User: The target is the Crinkler effector protein N-terminal domain-containing protein from Rhizophagus irregularis.

Target sequence: MLGCFVVGKDKVFIIETDRIKTISQLRNSIKVYKKNVFKTFDANQITLWKVDIPVMKKLKINTDTNIAQNFGAVKLKEDFDTIEEYFGTNPTAKHIHVIVYLLLPDTTVSKSK

Starting nanobody binder, numbered sequentially: QVQLQESGGGLVQAGGSLRLSCAASGTIFSINTMGWYRQAPGKERELVASITSSGSTDYADSVKGRFTISRDNAKNTVYLQMNSLKPEDTAVYYCAVLSVIRDYDDGLKDYWGQGTQVTVSS

Expert: Every structure and binding effect here is a computer prediction, not a measurement.

User: The first mutant combines Leu98→Pro and Asp110→Asn in the binder's CDR3. Leu98 rests against target Arg19, and Asp110 forms a salt bridge with it. What happens?

Expert: Predicted affinity decreases sharply, and no reliable pose emerges, so the starting design remains the parent. Asparagine lacks the charge and proline constrains the backbone, so either could be responsible.

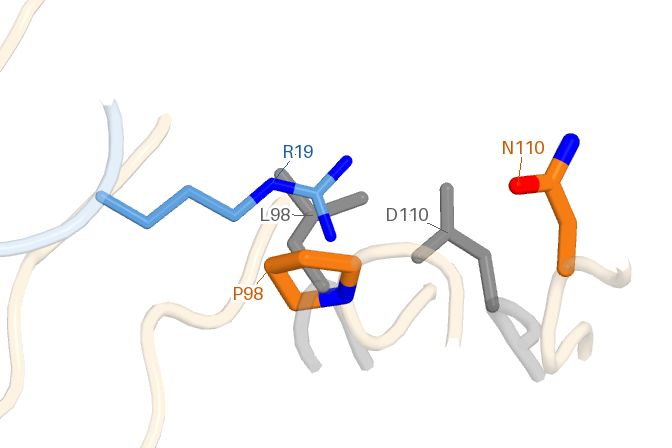
Leu98→Pro and Asp110→Asn near target Arg19, overlaid on the parent's pose, with old side chains gray, new ones orange and target residues blue. Only one of the repeated predictions is pictured each time, with dashes for its possible hydrogen bonds; the text counts only contacts that most of the models share.

User: What about Thr33→Trp in CDR1 with Asp103→Trp in CDR3? Thr33 hydrogen-bonds to the backbone of target Arg19, and Asp103 to target Tyr33.

Expert: This mutant scores far below the parent and cannot be placed with confidence. Large rings may crowd sites suited to small residues, though the two effects cannot be separated.

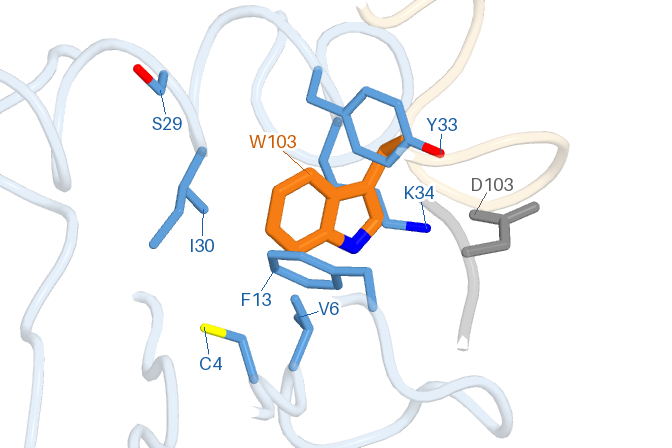
Asp103→Trp on the parent's pose, near target Phe13, Tyr33 and Lys34.

User: And Asp103→Gly with Leu108→Phe? Asp103 bonds to target Tyr33, while Leu108, also in CDR3, lies against target Glu16.

Expert: The pair is predicted to bind much more weakly, with an uncertain pose. Glycine removes a hydrogen-bonding side chain and may loosen the loop, but the phenylalanine could contribute too.

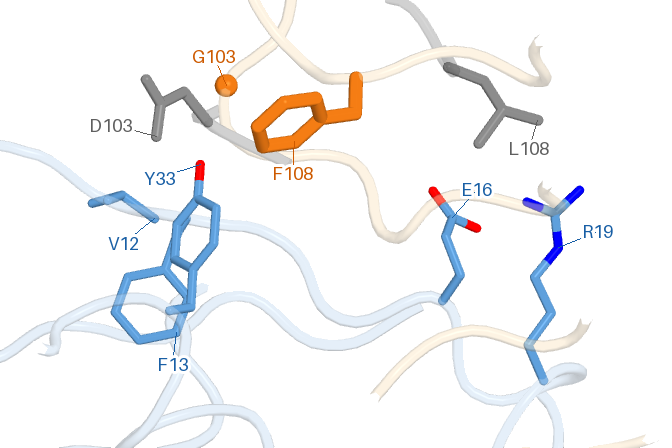
Asp103→Gly and Leu108→Phe on the parent's pose, near target Glu16, Arg19 and Tyr33.

User: Next come Ile101→Phe and Tyr104→Ile in CDR3. Ile101 touches target Phe13, Ile15, Ser29 and Tyr33. Tyr104 pairs backbones with target Val12 and contacts Val12, Ile14 and Val55.

Expert: Predicted affinity increases, making this the new parent. Phe101 keeps those neighbors and also reaches target Leu26 and Ile30. Ile104 preserves the tyrosine's contacts, while binder Asp103 loses its backbone hydrogen bond to target Tyr33. The ring probably fills the hydrophobic pocket between strand and helix better, although neither edit is tested alone.

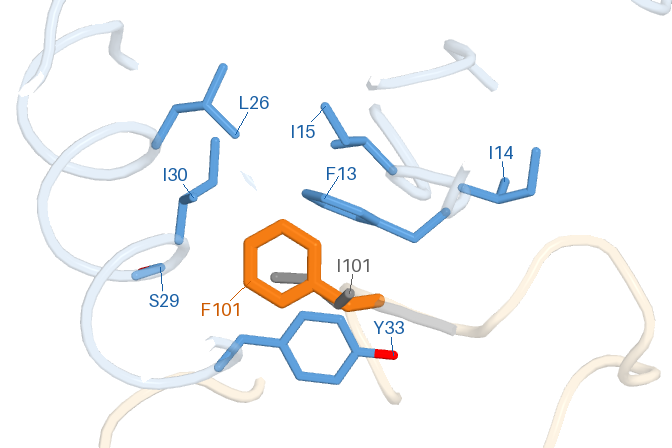
Ile101→Phe among target Phe13, Ile15, Leu26, Ser29, Ile30 and Tyr33.

User: Binder Asp103 still has a hydrogen bond to target Tyr33. How does Asp103→Asn fare?

Expert: It scores far below the parent, with no dependable pose. Asparagine is nearly the same size, which suggests that the carboxylate itself matters, perhaps as a stronger hydrogen-bond acceptor.

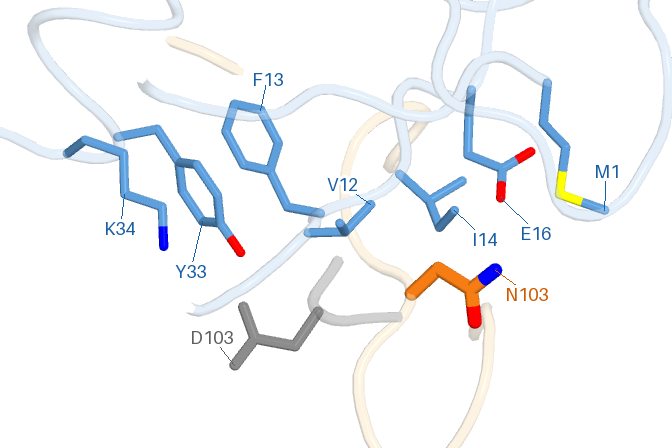
Asp103→Asn on the parent's pose, near target Phe13, Tyr33 and Lys34.

User: What does Val100→Trp do? This CDR3 valine pairs backbones with target Glu16 and nestles against target Arg19 and Ile20.

Expert: Predicted affinity decreases steeply, and the binder's placement becomes uncertain. Tryptophan is probably too large to let the two backbones stay together.

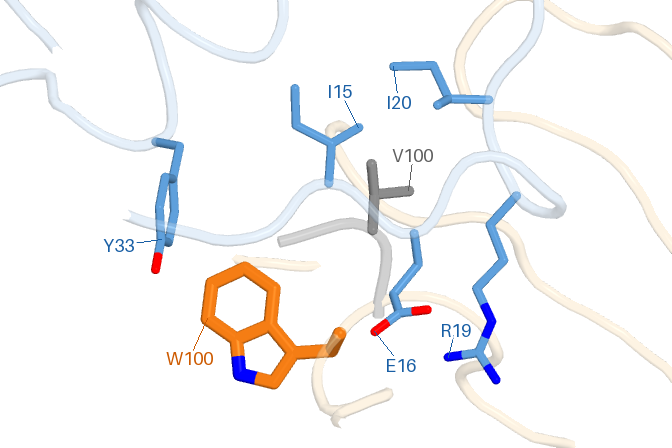
Val100→Trp on the parent's pose, near target Glu16, Arg19 and Ile20.

User: Consider Ser53→Ala in CDR2 with Leu108→Thr. In this parent, Ser53 hydrogen-bonds to target Gln25, and Leu108 touches target Glu16 and Arg19.

Expert: The mutant scores about level with the parent, which stays. Neither new residue keeps a lasting contact, and binder Thr33 and Ser54 also lose contacts. However, binder Lys109 gains a salt bridge to target Glu16 and a backbone hydrogen bond to Arg19, and binder Ile28 meets target Tyr33. These gains may offset the losses.

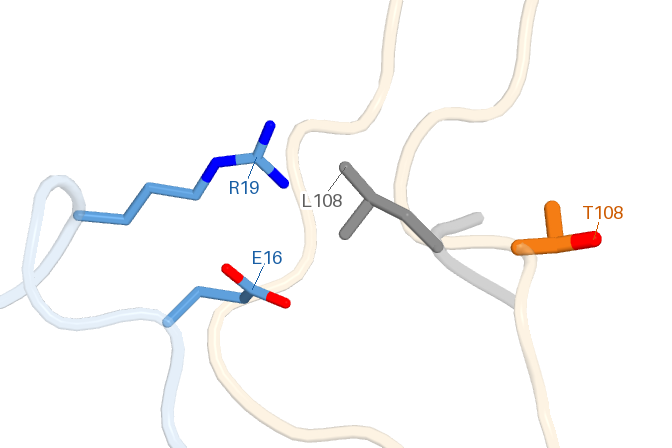
Leu108→Thr beside target Glu16 and Arg19.

User: Binder Arg102 in CDR3 pairs backbones with target Ile14, lies against it and forms a salt bridge with target Glu16. What about Arg102→Phe?

Expert: It is predicted to bind far more weakly, with no trustworthy pose. A ring could cover Ile14 but cannot replace the charge pairing, which may be what is missing.

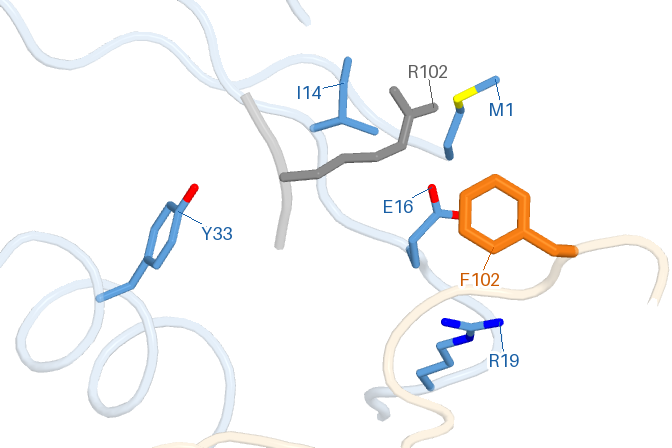
Arg102→Phe on the parent's pose, near target Ile14 and Glu16.

User: And Ser56→Gln in CDR2, where the serine only grazes target Lys21?

Expert: Predicted affinity is essentially unchanged, so the parent stays. The longer glutamine does rest against Lys21, but contact with a flexible lysine at the rim probably adds little.

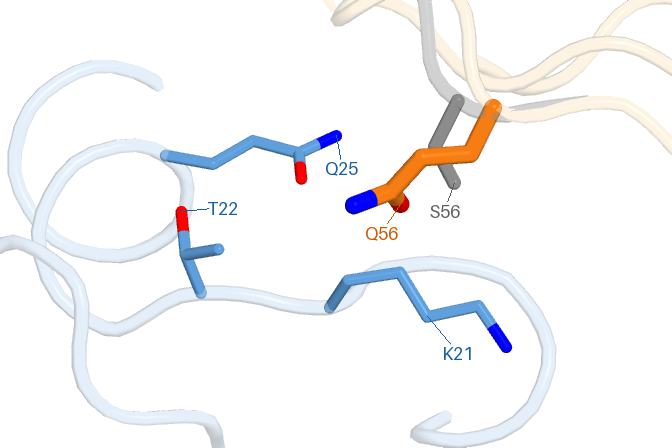
Ser56→Gln near target Lys21, Thr22 and Gln25.

User: What of Ile104→Pro? The isoleucine has a backbone hydrogen bond with target Val12 and touches target Val12, Ile14 and Val55.

Expert: The mutant falls far below the parent in predicted affinity, and its pose is unresolved. Proline has no backbone NH and fits strands poorly, so it likely disrupts the pairing that both tyrosine and isoleucine support.

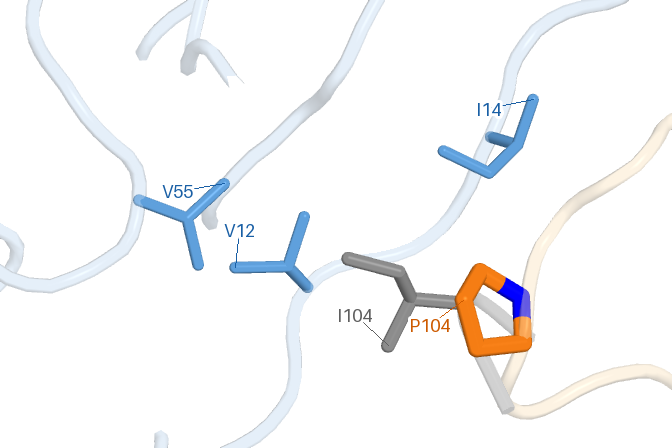
Ile104→Pro on the parent's pose, near target Val12, Ile14 and Val55.

User: Ser99 in CDR3 makes a backbone hydrogen bond to target Arg19. How does Ser99→Thr compare?

Expert: It scores about the same and is not carried forward. Threonine keeps that bond and adds no contact, as expected if the main chain does the work here.

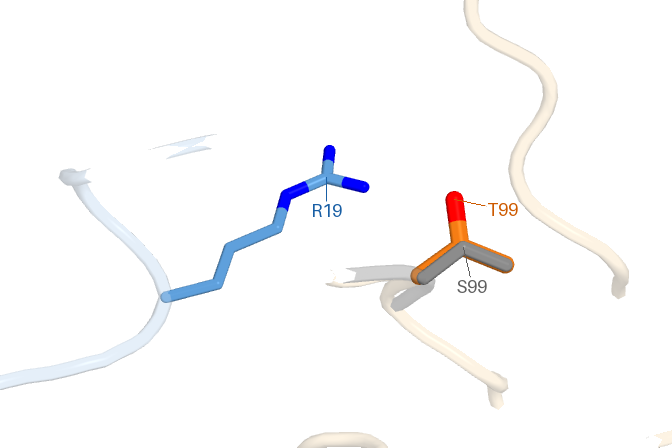
Ser99→Thr beside target Arg19.

User: What about Arg102→Gln, at the residue that lies along target Ile14 and bridges to Glu16?

Expert: Predicted affinity decreases greatly, leaving no convincing pose. Glutamine is polar and flexible but neutral. Taken with the phenylalanine result, this points to a need for arginine's positive charge, and perhaps its reach.

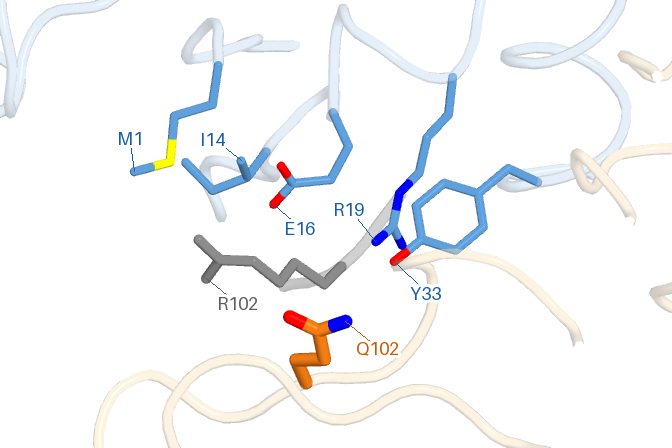
Arg102→Gln on the parent's pose, near target Ile14 and Glu16.

User: Now take Ile31→Leu in CDR1 with Leu108→Arg. Ile31 sits against target Ser29, Val32 and Tyr33, and Leu108 against target Glu16 and Arg19.

Expert: This mutant is predicted to bind more weakly than the parent. Leu31 touches the same helix residues, Arg108 finds no stable partner, and binder Ser53 loses its bond to target Gln25. The contacts do not show which edit is responsible.

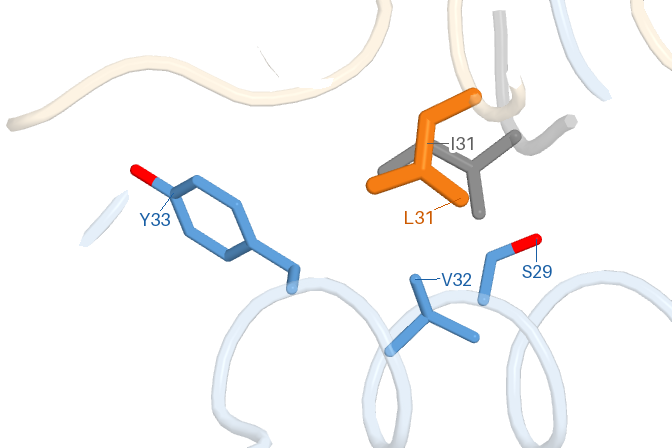
Ile31→Leu against target Ser29, Val32 and Tyr33.

User: Suppose Leu108→Arg comes with Thr33→Val instead, replacing the threonine that hydrogen-bonds to target Arg19's backbone?

Expert: That combination scores above the parent and replaces it. Val33 rests against Arg19, while Arg108 again has no lasting contact. Binder Lys109 gains a salt bridge to target Glu16 and binder Ile28 meets target Tyr33, though Ser53 and Ser54 lose contacts with target Gln25. Valine may suit the nonpolar stem of Arg19. Since both mutants carry Arg108, their difference lies at binder positions 31 and 33.

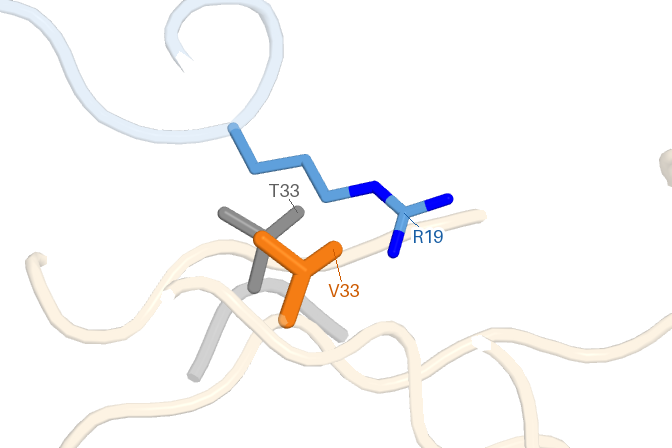
Thr33→Val beside target Arg19.

User: What does Ser99→Pro do on this parent, given the serine's backbone bond to target Arg19?

Expert: It is predicted to bind more tightly and becomes the parent. The bond survives, presumably through the carbonyl oxygen. Binder Arg108 now forms salt bridges with target Glu16 and Asp18, while Lys109 gives up its contacts. Proline may stiffen the loop in a shape that presents Arg108 to these acids, something serine and threonine would be less able to do.

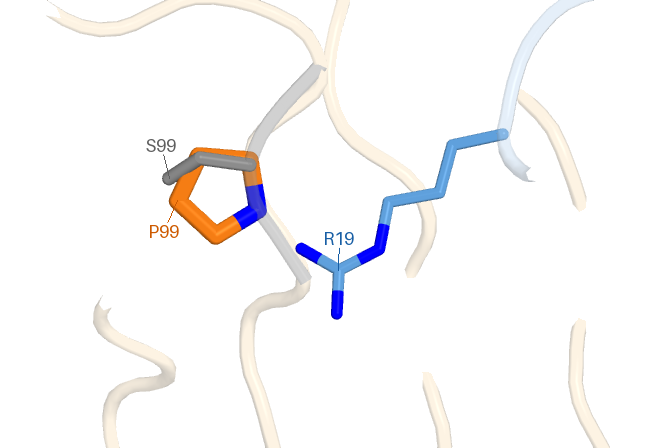
Ser99→Pro beside target Arg19.

User: And Ser54→Pro in CDR2 with Leu98→Thr? Ser54 now touches and hydrogen-bonds to target Gln25, and Leu98 lies against target Arg19.

Expert: Predicted affinity decreases substantially. Both new residues still touch their partners, but the Gln25 hydrogen bond disappears, as do binder Pro99's bond to Arg19 and Ile28's contact with target Tyr33. Either the missing serine hydroxyl or the smaller, more polar residue at 98 could be the cause.

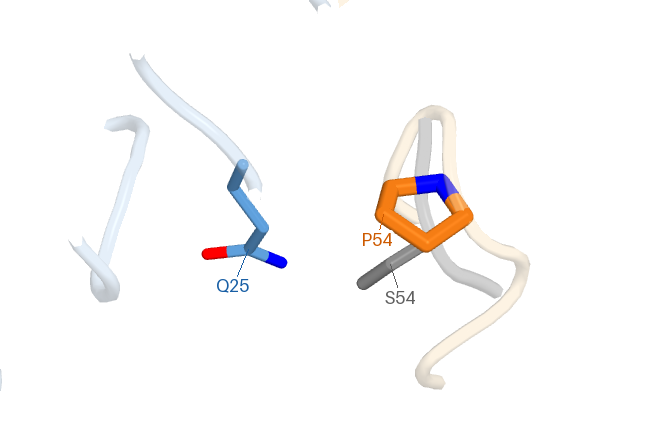
Ser54→Pro beside target Gln25.

User: What about Leu98→Asp alone, at that same contact with target Arg19?

Expert: It scores far below the parent, even though Asp98 gains a salt bridge and a backbone hydrogen bond with Arg19. Binder Pro99 loses its bond to Arg19, Ser54 its bond to target Gln25, and Phe101 its contact with target Leu26. Leucine's nonpolar bulk probably helps seat the loop, which would also fit the proline and threonine mutants.

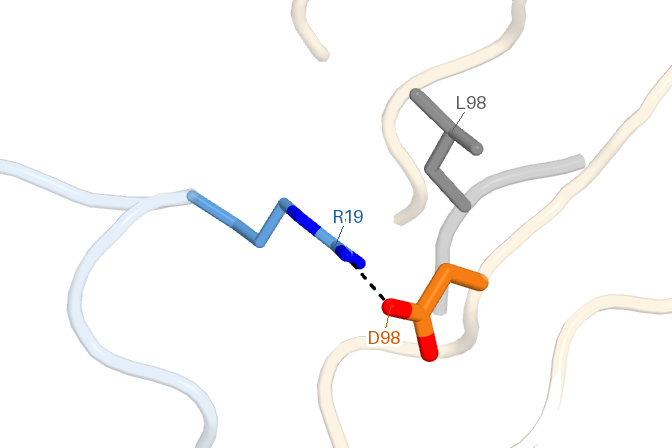
Leu98→Asp beside target Arg19.

User: How about Val100→Leu with Arg108→Phe? Val100 pairs backbones with target Glu16 and touches Arg19 and Ile20. Arg108 bridges to target Glu16 and Asp18, close to the like-charged Arg19.

Expert: The mutant is predicted to bind more weakly. Leu100 retains valine's contacts, whereas Phe108 only brushes Arg19. The lost salt bridges are a plausible cause, though leucine's extra bulk may also count.

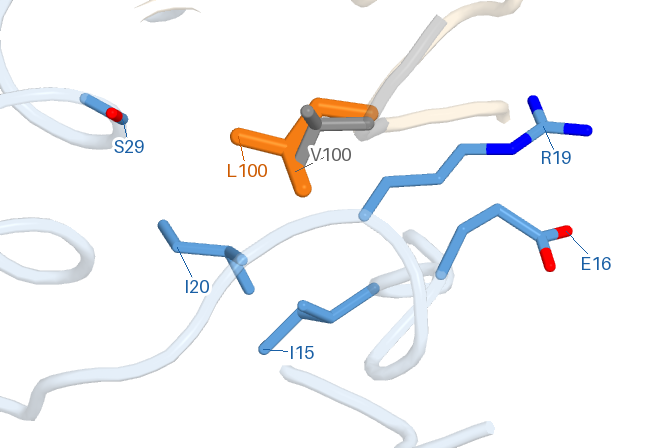
Val100→Leu near target Ile15, Glu16, Arg19 and Ile20.

User: Which design comes out best overall?

Expert: The current parent does, carrying Thr33→Val, Ser99→Pro, Ile101→Phe, Tyr104→Ile and Leu108→Arg. It is predicted to bind much more tightly than the start, with a confidently modelled interface.

Final sequence: QVQLQESGGGLVQAGGSLRLSCAASGTIFSINVMGWYRQAPGKERELVASITSSGSTDYADSVKGRFTISRDNAKNTVYLQMNSLKPEDTAVYYCAVLPVFRDIDDGRKDYWGQGTQVTVSS

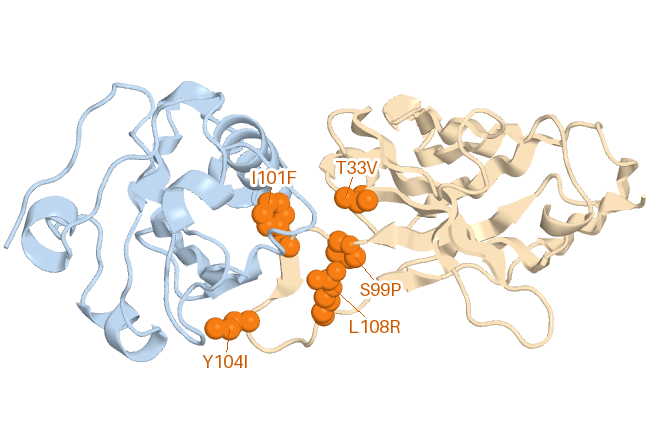
The final complex, with the target pale blue, the binder pale orange and side chains that differ from the start as orange spheres.

User: So what does this target want from a binder?

Expert: The predictions favor a CDR3 that runs along the target's strand, with binder positions 100, 102 and 104 pairing backbones with target Glu16, Ile14 and Val12. The favored side chains are a compact valine at 100, arginine at 102 facing Glu16, and aspartate at 103. Phenylalanine at 101 in the hydrophobic pocket and isoleucine at 104 are favored as a pair.

Around target Arg19, the best design has nonpolar Val33 and Leu98, a rigid Pro99 and the acidic Asp110. With that proline present, Arg108 reaches target Glu16 and Asp18. Binder Ile28, Ile31 and Ser54 contact the target's helix.

The predictions argue against neutral replacements at 102 or 103, tryptophan at 100, proline at 104 and aspartate at 98, where a new salt bridge comes at the expense of the surrounding fit.